Scientist: The site on the chaperone modulatory protein CbpM from Amorphus is mostly helical, with leucines and valines set among arginines, histidines and acidic residues. How does a nanobody cover the greasy parts while accommodating the charges? Here are the sequences, numbered sequentially rather than by an antibody scheme.

Target: MSYTEDQVVATVETLSVERLRRWVAEGWIIPATGEAVLTFTEIDVARVRLVCHLTDELDVGEEAVPVILSLLDQVHGLRGELKRLAGAIERQPETVRDAIRRELEPDRTG

Starting nanobody: QVQLQESGGGLVQAGGSLRLSCAASGSFFSLYLVGWYRQAPGKQREFVAISLGSFSGEAGSVKGRFTISRDNAKNTVYLQMNSLEPEDTAVYYCNVLDGWEEYWGQGTQVTVSA

Modelled complex:
Amino acid sequence: MSYTEDQVVATVETLSVERLRRWVAEGWIIPATGEAVLTFTEIDVARVRLVCHLTDELDVGEEAVPVILSLLDQVHGLRGELKRLAGAIERQPETVRDAIRRELEPDRTG
Amino acid sequence: QVQLQESGGGLVQAGGSLRLSCAASGSFFSLYLVGWYRQAPGKQREFVAISLGSFSGEAGSVKGRFTISRDNAKNTVYLQMNSLEPEDTAVYYCNVLDGWEEYWGQGTQVTVSA
Repeated sequence: MSYTEDQVVATVETLSVERLRRWVAEGWIIPATGEAVLTFTEIDVARVRLVCHLTDELDVGEEAVPVILSLLDQVHGLRGELKRLAGAIERQPETVRDAIRRELEPDRTG
Repeated sequence: QVQLQESGGGLVQAGGSLRLSCAASGSFFSLYLVGWYRQAPGKQREFVAISLGSFSGEAGSVKGRFTISRDNAKNTVYLQMNSLEPEDTAVYYCNVLDGWEEYWGQGTQVTVSA
């Protein structure tokens, strides 16, 4: 599903078109290219909504927003790597999986 | 794929408290940004609270009354709602986000009577 600028602004109550355009210009939000108008995915809208919450509700300074967004992207990448590794382990024989499980999760540690 | 199930809603008198729970299925729950939103009849969905790792924050409208917390071992996030007011009446939704994936629960009704 894709959204126009006006639809995004209508969905996120505290957002203005000027703010959205500024965030696109800053590279915080990267909508689809090659169109006569900008189009936004549902994930783009979720990202816009997050920026609004950080700045408007949680008083996060604007200078921290790109750092937070960059870190969020890194966490997403790391989780993807972990899922791939877990999948590879899951395809191993039970003896191998058990050996790995013992090494990764000793009993009590704390 | 993450599946979310909210619980803990109900009818409560003004001044009372409720604790909402959101149980998540799936791996690596601790690596998601988790939030609570609410939607009252005829209104747009409104931000309530957010948690990622040790970070948490609540919307200004509920600050001091609502607290989000998280138990990664149980894949569960909580919303403790104190000093409830009729204006808090809404369907409360749990949300999970990582910037590239987003999942919503089906919601739990909270009704605060005068």

Colleague: Each variant is compared with the reference, the best design so far. All structures and binding changes here are computational predictions, not observations.

Scientist: Take Glu102Tyr in the nanobody's CDR3. The glutamate forms a salt bridge with target Arg49.

Colleague: Predicted affinity is lower. No reliable pose emerges, but losing the charge pair is a plausible cause.

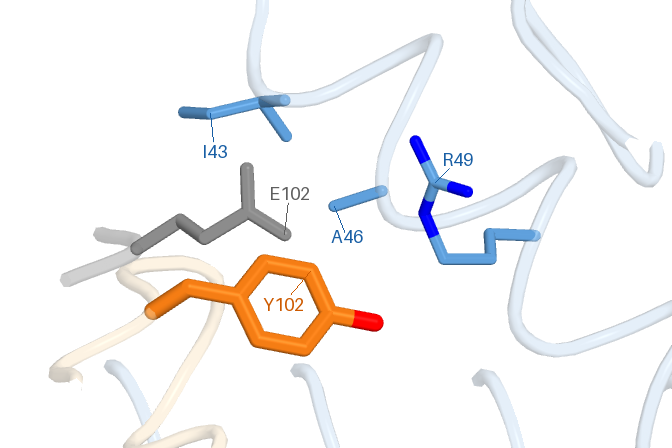
Glu102Tyr near target Ile43, Ala46 and Arg49, with the old side chain gray, the new one orange and target residues blue. Only one of the repeated predictions is pictured each time, with dashes for its possible hydrogen bonds; the description keeps to bonds found in a majority of the models.

Scientist: What about Asp98Thr, also in CDR3? The aspartate lies against target His76 and Arg79, hydrogen bonding to the first and forming a salt bridge with the second.

Colleague: That is predicted to be strongly deleterious. The binding mode is uncertain, though a short, branched threonine may be unable to replace those contacts.

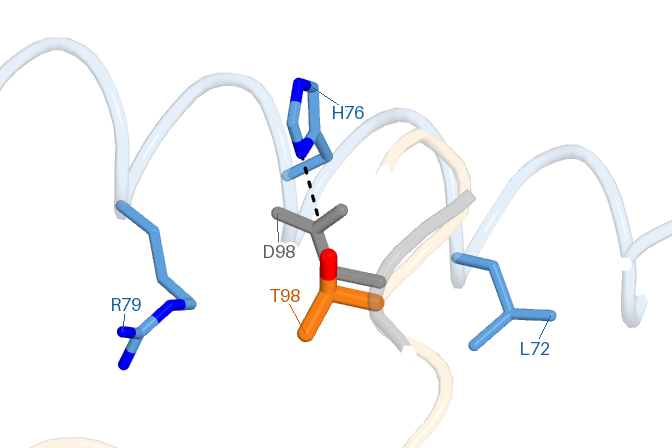
Asp98Thr with target Leu72, His76 and Arg79.

Scientist: And Asp98Gln, putting an amide in place of that same acid?

Colleague: It is predicted to be neutral. Gln98 hydrogen bonds to target Arg79 and rests against it, so the charge seems dispensable. Nanobody Phe28 loses contacts while Ile50 and Trp100 gain some, which may even things out.

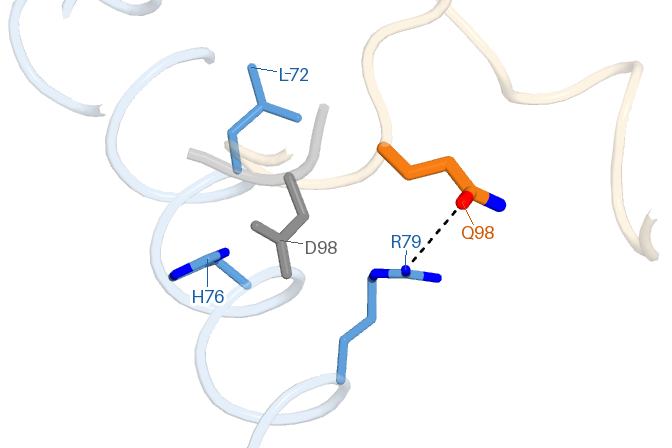
Asp98Gln with target Leu72, His76 and Arg79.

Scientist: Asp98Tyr offers a ring where the aspartate meets target His76 and Arg79.

Colleague: Predicted affinity hardly moves. Tyr98 packs against target Val75 and Arg79, with nanobody Phe28 again losing contacts and Trp100 gaining them. Perhaps longer side chains can compensate for the salt bridge where threonine cannot. Asp98 stays.

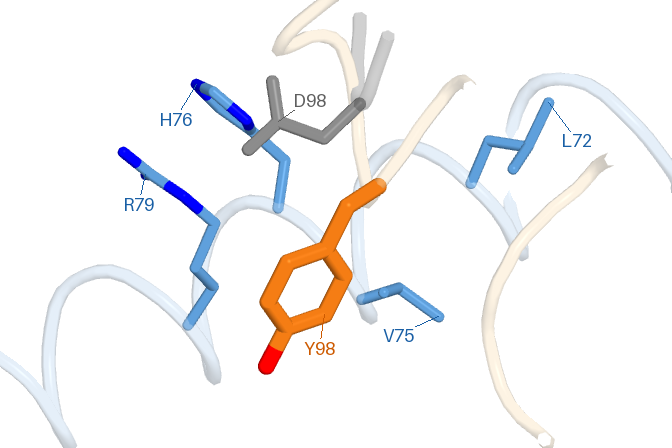
Asp98Tyr with target Leu72, Val75, His76 and Arg79.

Scientist: In CDR1, Leu33 nestles against target Leu50 and Leu72. What does Leu33Arg do?

Colleague: It is predicted to destabilize the complex greatly, and no dependable pose is found. Burying a charge among leucines probably costs too much lost hydration.

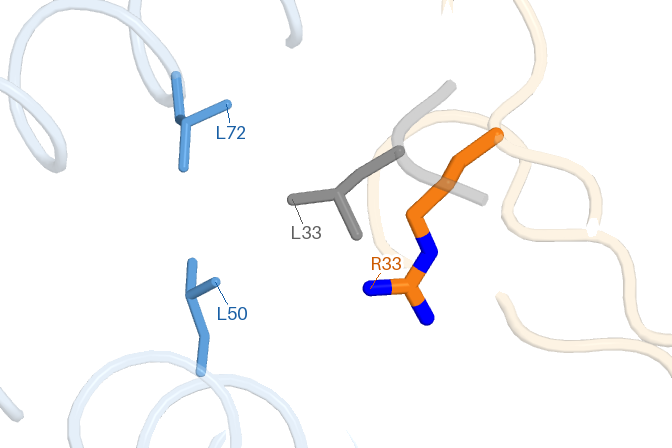
Leu33Arg with target Leu50 and Leu72.

Scientist: Its neighbor Tyr32 leans on target Arg79 and hydrogen bonds to target Lys83. How does Tyr32Arg fare?

Colleague: Predicted affinity is about the same. Arg32 makes no lasting target contact, and nearby interactions are reshuffled. That suggests the tyrosine contributes little overall.

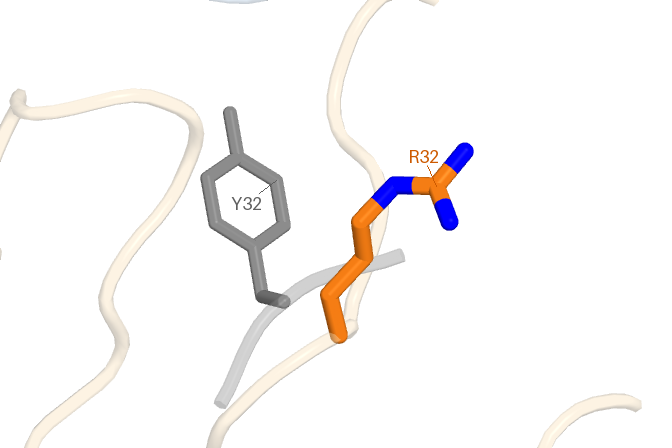
Tyr32Arg, with the old binder laid onto the new pose and no target residue close enough to draw.

Scientist: Consider Trp100Asp in CDR3. The tryptophan hydrogen bonds to target Asp73 and packs against target His76.

Colleague: The replacement is predicted to be neutral, so Trp100 remains. Asp100 touches target His76 and hydrogen bonds to it, while nanobody Leu97 reaches target Ile43. In this pose, those contacts may make up for the ring.

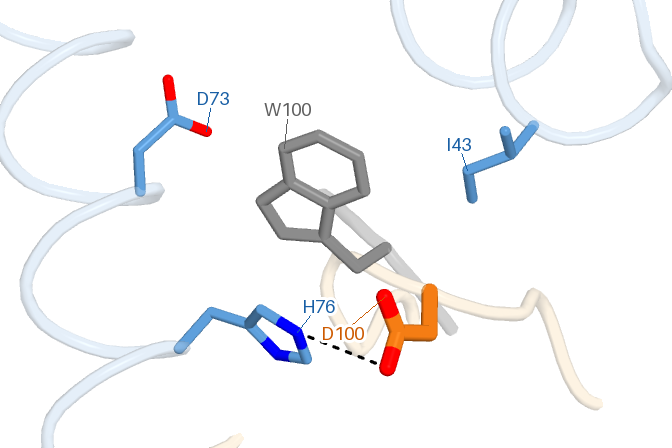
Trp100Asp with target Ile43, Asp73 and His76.

Scientist: What if Tyr32Ile replaces the tyrosine beside target Arg79 and Lys83?

Colleague: That is computed to be favorable and becomes the reference. The pose shifts, and Ile32 settles against target Leu72 and Val75. Nanobody Ile50 gains target His53 and Leu58, while nanobody Phe28 and Leu31 leave target Arg79. A compact aliphatic group likely suits this nonpolar patch better than tyrosine or arginine, though the repositioning may also contribute.

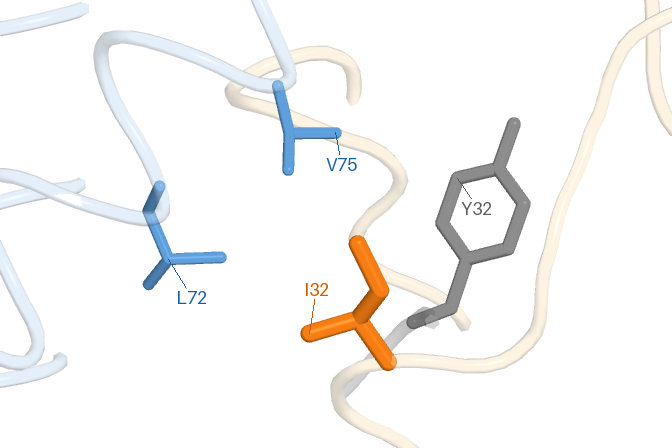
Tyr32Ile with target Leu72 and Val75, the old binder laid onto the new pose.

Scientist: Trp100 now touches target Ile43, Ala46, Arg47, Leu50, Leu69, Leu72 and His76. It hydrogen bonds to target Asp73 and, through its backbone, to His76. What about Trp100Gly?

Colleague: Predicted affinity is far lower, with no trustworthy pose. Glycine presumably leaves that pocket empty and loosens the loop. The tolerated aspartate still offered a side chain, and it belonged to the earlier pose, where the ring touched less.

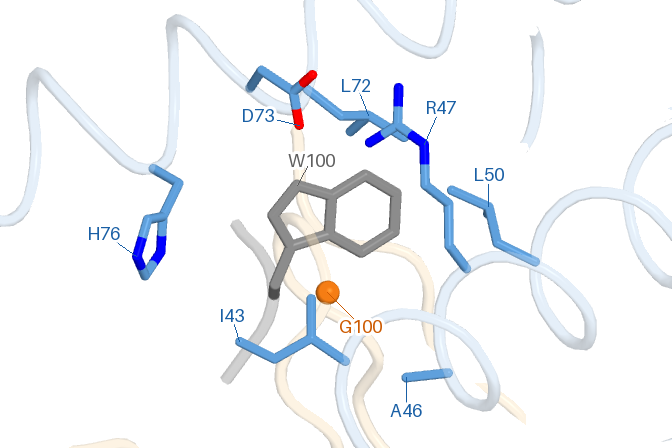
Trp100Gly with target Ile43, Ala46, Arg47, Leu50, Leu72, Asp73 and His76.

Scientist: Next door, Gly99 only grazes target Leu72, Val75 and His76. How about Gly99Arg?

Colleague: It is computed to be highly unfavorable. Without a credible pose the cause is unclear. Arginine may crowd the helix, meet repulsion from target Arg79 and Lys83, or disturb a turn that needs glycine.

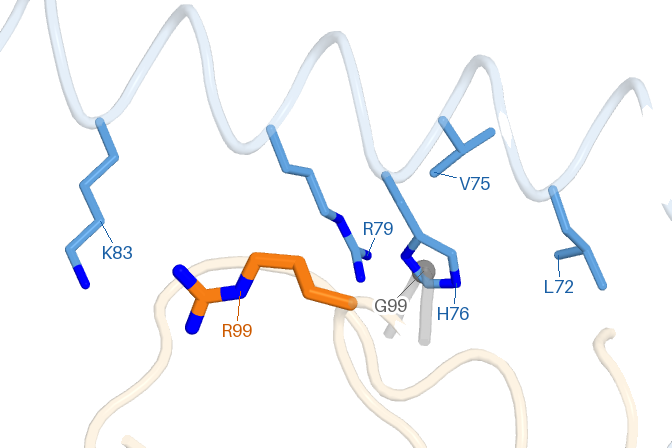
Gly99Arg with target Leu72, Val75, His76, Arg79 and Lys83.

Scientist: Asn95, at the base of CDR3, has no persistent target contact. What comes of Asn95Met?

Colleague: It is predicted to stabilize the complex and is carried forward. Met95 merely brushes target Arg49, but nanobody Tyr37 now packs against target His53, and nanobody Glu102 against target Ala46. Methionine may help seat the surrounding side chains.

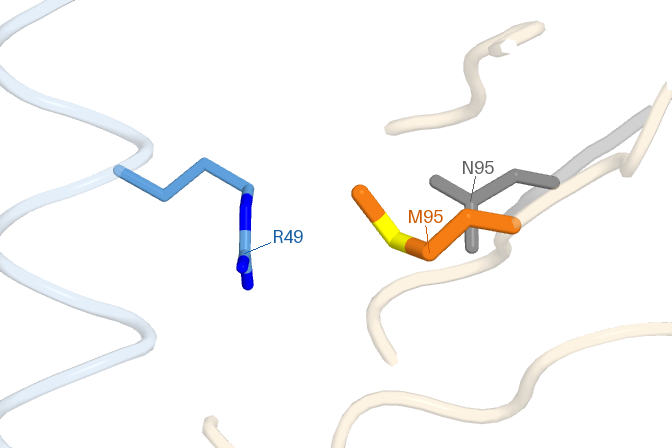
Asn95Met with target Arg49.

Scientist: Then Glu102Met, where the glutamate touches target Ala46 and pairs with target Arg49?

Colleague: This one is predicted to be deleterious. Met102 only skims the arginine, and nanobody Tyr37 loses its packing with target His53. Together with the tyrosine variant, this points to a preference for negative charge here.

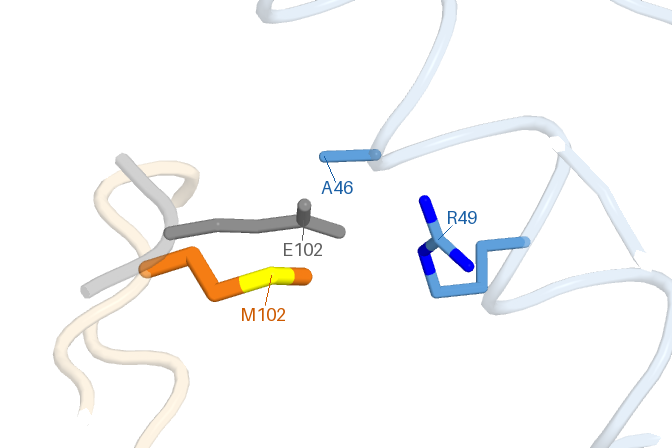
Glu102Met with target Ala46 and Arg49.

Scientist: In CDR2, Ser56 lightly touches target Leu58. What is the effect of Ser56Thr?

Colleague: Predicted affinity is essentially unchanged, and serine stays. Thr56 makes the same glancing contact, so its extra methyl probably buries little surface.

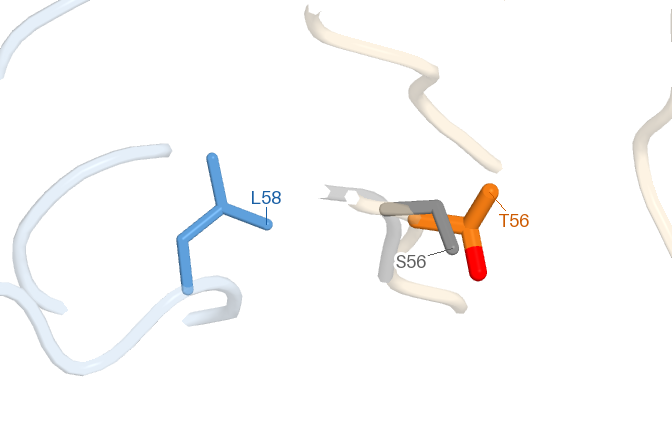
Ser56Thr with target Leu58.

Scientist: Phe55 is also in slight contact with target Leu58. And Phe55Ile?

Colleague: It is predicted to be neutral, leaving the reference as it is. Ile55 packs more fully against that leucine, but this edge of the site seems to accept either hydrophobic shape.

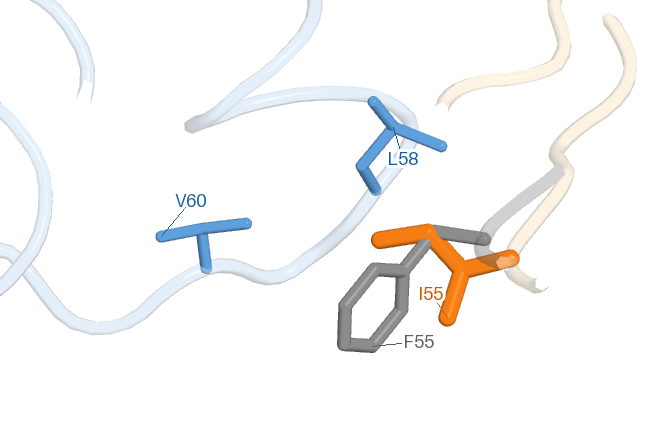
Phe55Ile with target Leu58 and Val60.

Scientist: Val34 in CDR1 makes no steady contact with the target. What does Val34Met give?

Colleague: Predicted affinity is higher, so it joins the reference. Met34 also stays off the target. However, nanobody Arg45 gains a hydrogen bond to the backbone of target Thr11, and nanobody Phe55 packs against target Glu57 and Leu58. The effect looks indirect, perhaps arising from packing within the nanobody.

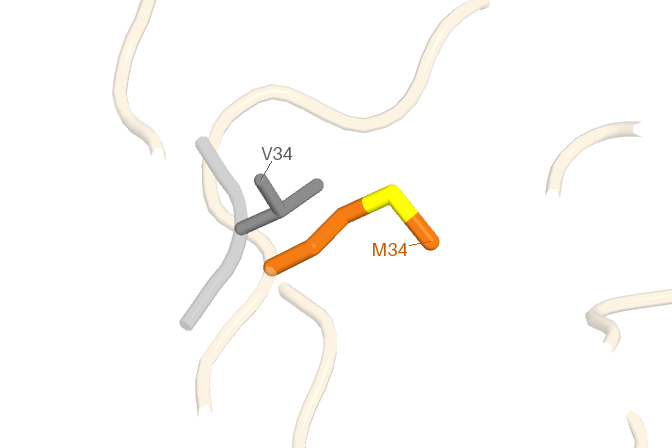
Val34Met, with no target residue close enough to draw.

Scientist: Ser30 in CDR1 hydrogen bonds through its backbone to target Arg79. How does Ser30Glu do?

Colleague: It is predicted to destabilize the complex severely. Glu30 finds no stable partner, the pose shifts, and nanobody Phe29 loses target Arg79 and Leu82. Despite new contacts around target Glu57 and Leu58, displacing this loop appears costly. A nearby arginine does not guarantee a salt bridge.

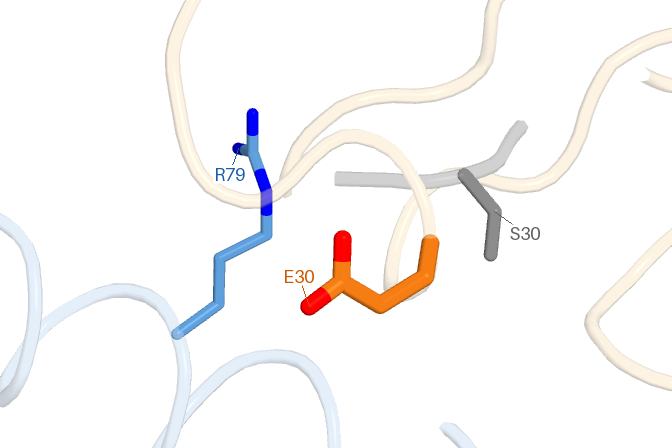
Ser30Glu with target Arg79.

Scientist: Which design comes out best overall?

Colleague: The one carrying Tyr32Ile/Val34Met/Asn95Met. Its predicted affinity is far higher than at the start, and its interface is modelled with confidence.

Final nanobody: QVQLQESGGGLVQAGGSLRLSCAASGSFFSLILMGWYRQAPGKQREFVAISLGSFSGEAGSVKGRFTISRDNAKNTVYLQMNSLEPEDTAVYYCMVLDGWEEYWGQGTQVTVSA

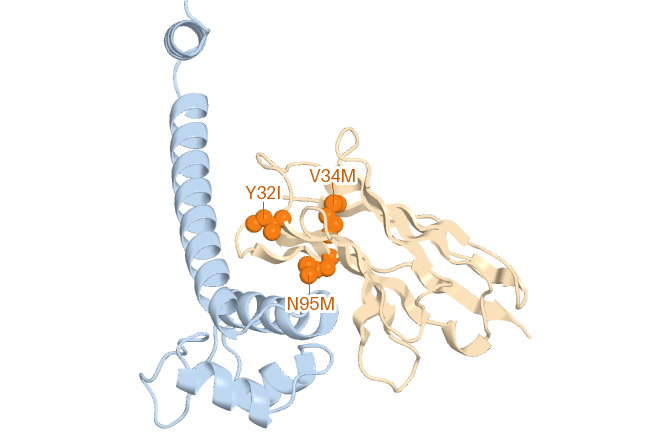
The whole final complex, with the target pale blue, the binder pale orange and side chains that differ from the start as orange spheres.

Scientist: So what does this target want from a binder?

Colleague: The predictions favor a nonpolar center, with nanobody Ile32 on target Leu72 and Trp100 filling the pocket around target Leu50 and Leu72 while hydrogen bonding to Asp73. Around it, nanobody Glu102 pairs with target Arg49, and nanobody Asp98 and Glu101 meet the basic patch of target Arg79 and Lys83. Nanobody Phe29 and the Ser30 backbone hold that same end. Across the site, nanobody Tyr37, Phe47, Ile50, Leu52 and Phe55 cover target His53, Glu57 and Leu58.

Within the nanobody, methionines at 34 and 95 are favored, apparently as support, while 55 and 56 tolerate conservative replacements. Position 98 accepted glutamine or tyrosine in the starting design. The predictions argue against threonine there, arginine at 33 or 99, glutamate at 30, glycine at 100, and giving up the acid at 102.